A nanobody against a Sinocyclocheilus CARD domain-containing protein

This site asks a binder to cover exposed hydrocarbon while also satisfying amides, a histidine and acidic side chains, all of which are costly to take out of water without a partner. The surface is mostly helical and belongs to a CARD domain-containing protein from Sinocyclocheilus. Every structure here is a prediction, and the binding outcomes are computed from those structures rather than measured.

Target sequence: LKMAEIIVKNKLNLIKWLSSDHVILLQHVQVNQLIPTAQYRELMDMTGKDRVVIKLLDIILGKGENVCRDFLDLLKNDDVNELYPELRGWIKTVDTKDNALCTLIERPKLYSFIPYRHVKNRLKVHLVKLWLIFS

Starting nanobody: QVQLVESGGGLVQAGGSLRLSCAASGILLNIHRMAWYRQDPGKQRALVARITSAGKTEYDDSVKGRFTISRDNAKNTVHLQMNSLKPEDTAVYYCNAEYRFRKAEYWGQGTQVTVSS

Numbering is sequential along each chain, not by an antibody scheme. The nanobody's CDR1 meets target I24, Q27, H28 and V31 and also reaches D79. CDR2 lies against target D79, E82 and L83, and CDR3 against H28, N32, D73, L74 and N77. Each candidate is compared with the template, the best design so far, and its substitutions are always in the binder.

N30->P, in CDR1, has essentially no predicted effect. The asparagine hydrogen-bonds to target Q27, whereas proline only grazes I24 and Q27. The pose shifts, and binder S53 loses its hydrogen bond to the backbone of target D79. Neither bond appears essential, but the template stays as it is.

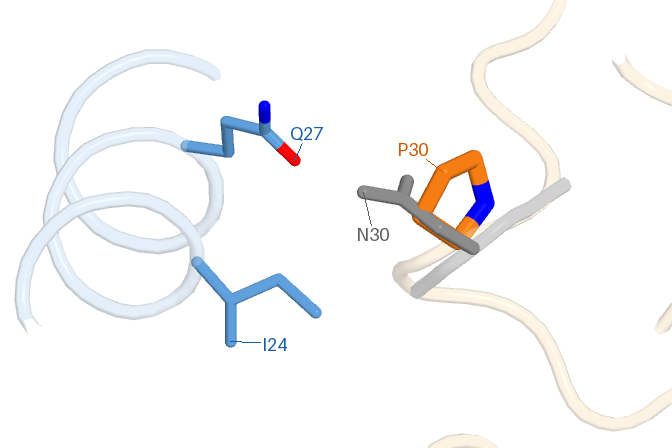
N30->P near target I24 and Q27, with the old binder laid onto the new pose, the old side chain gray, the new one orange and target residues blue. In every panel, a dashed line is a polar contact in that particular model; the description keeps to bonds found in a majority of the models.

For F101->S + R102->T, in CDR3, the predicted effect is strongly negative. The phenylalanine rests against target N32, D73, L74 and N77, and the arginine both packs against N32 and hydrogen-bonds to it. With the small hydroxyl side chains, no reliable pose emerges. They may be too short to cover this patch, though the loss cannot be assigned to either alone.

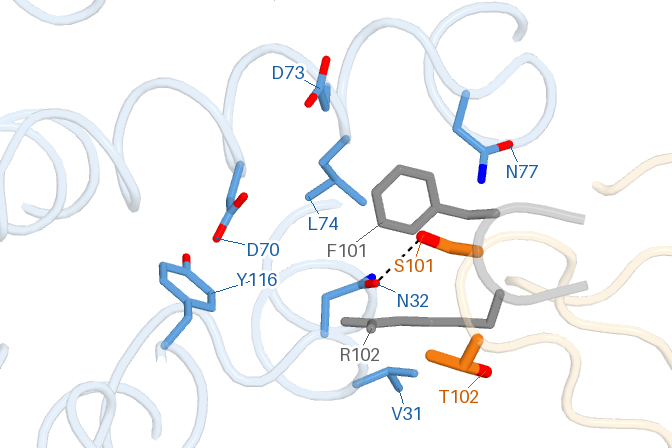
F101->S + R102->T with target V31, N32, D70, D73, L74, N77 and Y116.

R33->N, in CDR1, also has a large negative predicted effect. The arginine lies against target D79 and forms a salt bridge with it, and the variant cannot be placed with confidence. Asparagine is shorter and neutral, which suggests that this acid needs a partner with both reach and charge.

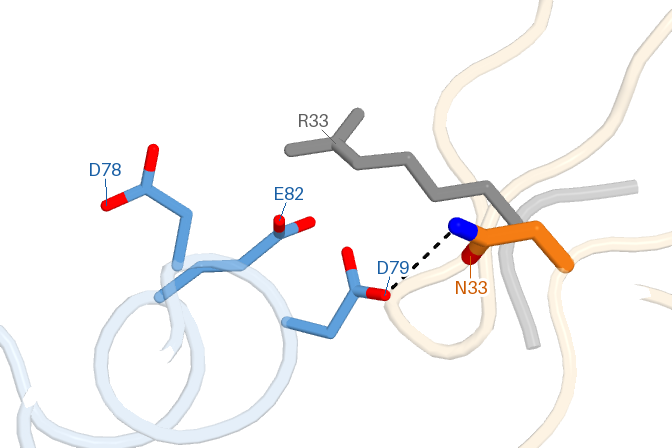
R33->N with target D78, D79 and E82.

The predicted effect of Y99->L, in CDR3, is strongly negative. Tyrosine packs against target H28 and hydrogen-bonds to H28 and N32. Leucine has neither an aromatic face nor a hydroxyl, a plausible reason why the complex no longer settles into a dependable pose.

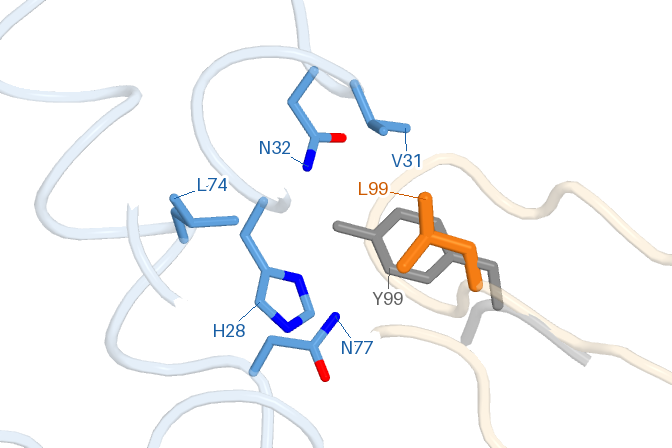
Y99->L with target H28, V31, N32, L74 and N77.

With Y99->W the predicted effect is again strongly negative, and the placement is too uncertain to read contacts from. Tryptophan is aromatic and can donate a hydrogen bond, but it is bulkier and holds its donor elsewhere. Target H28 and N32 seem to require tyrosine's particular pairing of ring and hydroxyl.

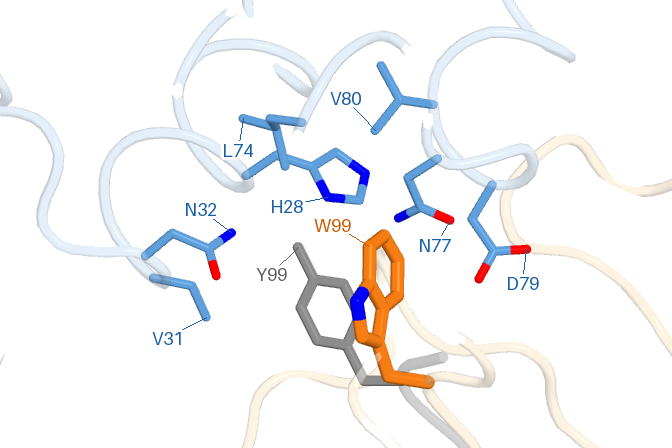
Y99->W laid onto the earlier design's pose, with target H28, V31, N32, L74, N77, D79 and V80.

R102->V has a large negative predicted effect and yields no trustworthy pose. Valine cannot reproduce the arginine's hydrogen bond to target N32, and it lacks the length and charge. Since altering position 102 is enough to do this damage, the earlier double substitution says little about serine at 101.

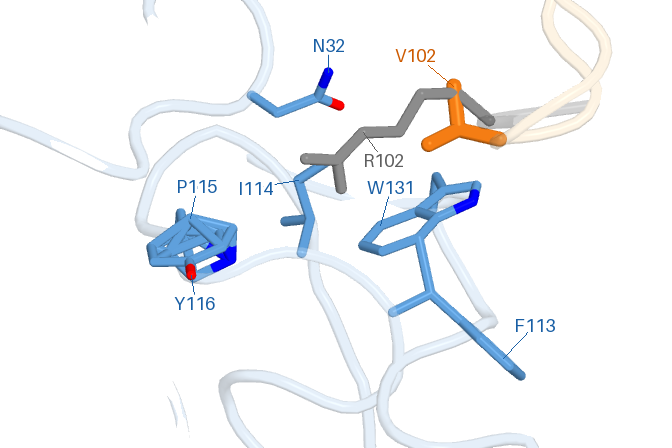
R102->V laid onto the earlier design's pose, with target N32, F113, I114, P115, Y116 and W131.

For N30->D, the predicted effect is negative. The hydrogen bond to target Q27 goes, and in a shifted pose the aspartate merely brushes I24 and Y116. Proline gives up the same bond at no cost, so the likelier problem is a negative charge beside a hydrophobic patch.

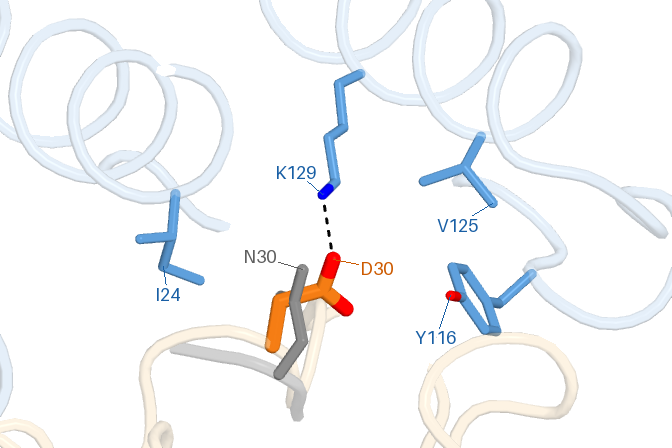
N30->D with target I24, Y116, V125 and K129, the old binder laid onto the new pose.

N30->V + F101->Y leaves the prediction about level. As the pose moves, valine trades the hydrogen bond to target Q27 for packing against I24. Tyrosine keeps the phenylalanine's contacts with target N32, L74 and N77, but not D73. The pair is tolerated, though a gain at one position could mask a loss at the other, and the starting design remains the template.

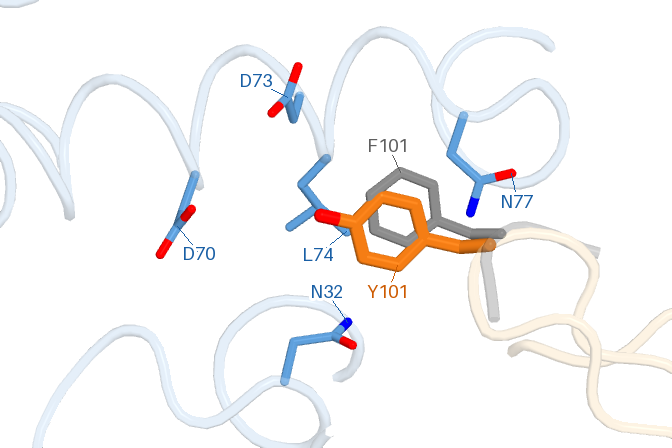
F101->Y with target N32, D70, D73, L74 and N77, the old binder laid onto the new pose.

The predicted effect of L28->P + K56->R is positive. Neither original residue holds a steady contact with the target. Now the CDR1 proline packs against target F113, and the CDR2 arginine forms a salt bridge with target E82, although the shifted pose costs binder S53 its bond to the D79 backbone. Proline may steady the loop, and arginine's broad guanidinium group suits a carboxylate, but their contributions cannot be separated. This candidate becomes the template.

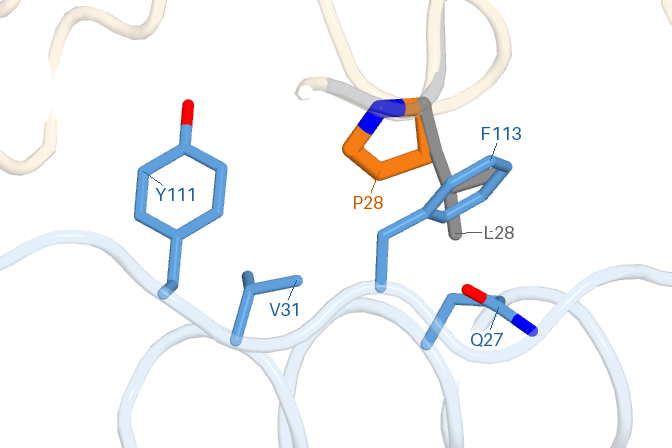
L28->P with target Q27, V31, Y111 and F113, the old binder laid onto the new pose.

I31->V, in CDR1, has a negative predicted effect. Isoleucine starts out against target I24, H28 and V31, while valine, in a shifted pose, reaches Q27 and H28. Being one carbon smaller, it probably leaves the hydrophobic part of this helix less well covered.

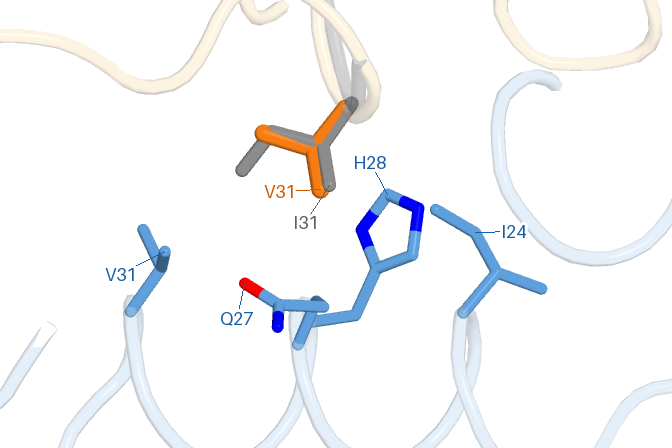
I31->V with target I24, Q27, H28 and V31, the old binder laid onto the new pose.

When N30->P is made on the present template, the predicted effect is positive. Here the asparagine only skims target I24 and Q27, so there is no hydrogen bond to sacrifice, and proline settles against I24. The pose adjusts, bringing binder I31 against target Q27, binder Y99 against target L110, and binder R100 into a salt bridge with target D79. Binder R102 stops packing against target N32. The same substitution was neutral earlier, so its value seems to depend on the changes at 28 and 56. It joins them in the template.

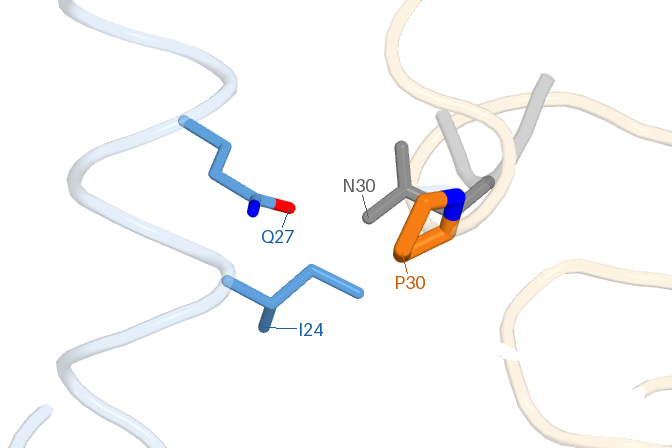
N30->P with target I24 and Q27.

For R33->F, the predicted effect is strongly negative. The salt bridge and packing with target D79 give way to glancing contact with D79 and E82. The pose moves, and the newly gained contacts of binder I31, Y99 and R100 disappear. Since a large neutral ring fares badly, as the small neutral amide does, positive charge is probably what matters here.

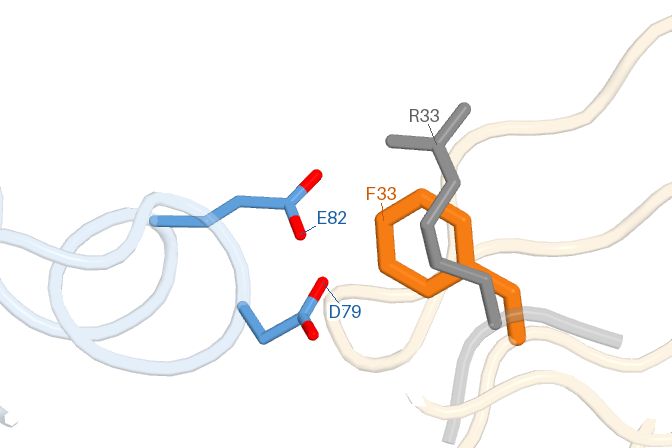
R33->F with target D79 and E82.

G26->H + A104->D makes no appreciable difference to the prediction. In CDR1, histidine reaches target W131 where glycine has no steady contact. In CDR3, aspartate forms a salt bridge with target K109 where alanine just skirts L110. Meanwhile binder Y99 leaves target L110, and binder R102 loses its hydrogen bond to target N32. Gains and losses may cancel, and the pair is not carried forward.

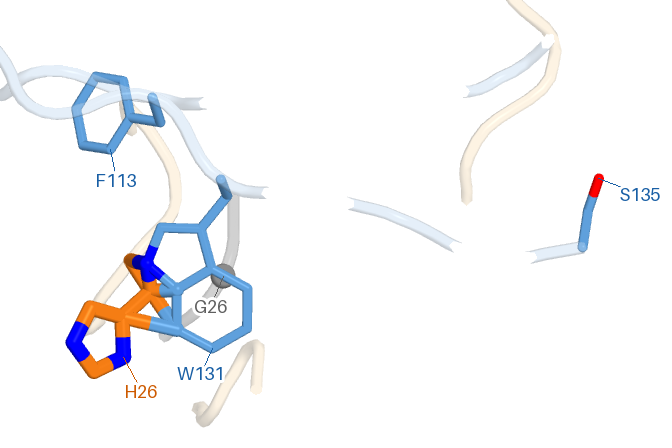
G26->H with target F113, W131 and S135.

I31->L is likewise neutral in the prediction. Leucine keeps the isoleucine's packing against target Q27, H28 and V31 and adds I24, but in the shifted pose binder P28 leaves target V31 and binder Y99 leaves target L110. Taken with the valine result, this suggests that size matters more than branching. The template keeps isoleucine.

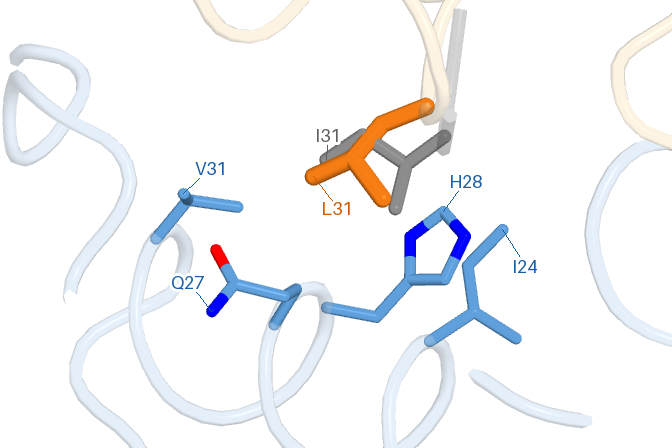
I31->L with target I24, Q27, H28 and V31.

F101->I has a positive predicted effect. Of the ring's contacts with target N32, D73, L74 and N77, isoleucine retains only N77. The pose shifts, binder P28 moves from target F113 to Q27, binder R33 stops packing against target D79 while keeping the salt bridge, and binder Y99 leaves target L110. The contacts do not explain the gain, though a smaller side chain may let the loops seat more comfortably. The substitution is kept.

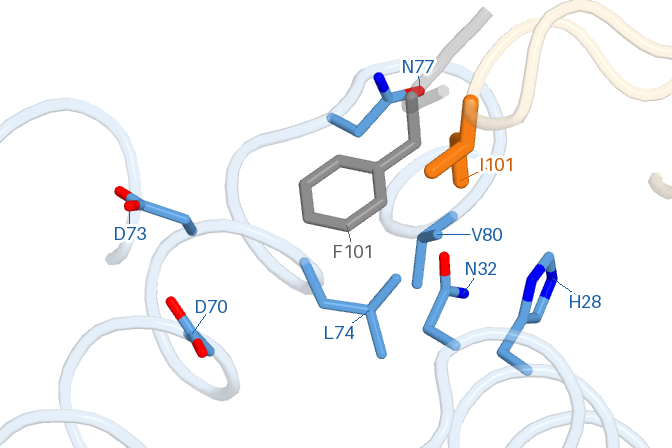
F101->I with target H28, N32, D70, D73, L74, N77 and V80.

The best design is therefore L28->P + N30->P + K56->R + F101->I. Its interface is modelled with confidence, and its predicted binding is far better than that of the starting nanobody.

Final sequence: QVQLVESGGGLVQAGGSLRLSCAASGIPLPIHRMAWYRQDPGKQRALVARITSAGRTEYDDSVKGRFTISRDNAKNTVHLQMNSLKPEDTAVYYCNAEYRIRKAEYWGQGTQVTVSS

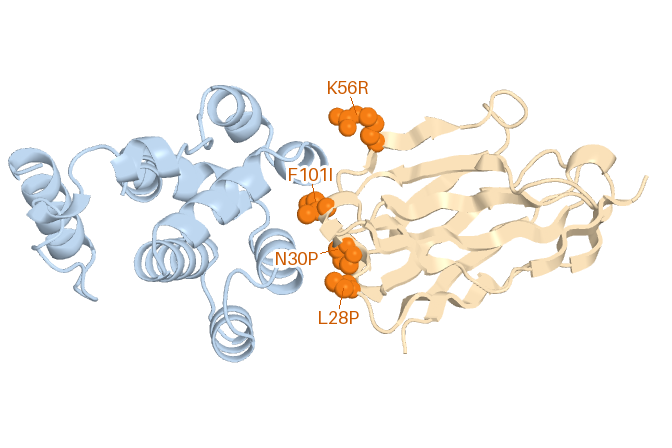
The whole final complex, with the target pale blue, the binder pale orange and the side chains that differ from the start as orange spheres.

The predictions favor positive charge against the target's acids, with binder R33 and R100 at D79 and binder R56 at E82. Binder T52 also hydrogen-bonds to target E82, and binder A54 packs against E82 and L83. They favor tyrosine at binder position 99, bonding to target H28 and N32 and resting against H28 and V31. Along the target helix from I24 to V31, the preferred surface is nonpolar, with prolines at binder positions 28 and 30 and isoleucine or leucine at 31. At binder position 101, isoleucine against target N77 does better than phenylalanine.

The changes to avoid in the binder are a neutral residue at 33, leucine or tryptophan at 99, aspartate at 30 and a smaller side chain at 31. R102 is also worth keeping, because both candidates that replace it fare badly in the predictions, even though it makes no steady contact in the final model.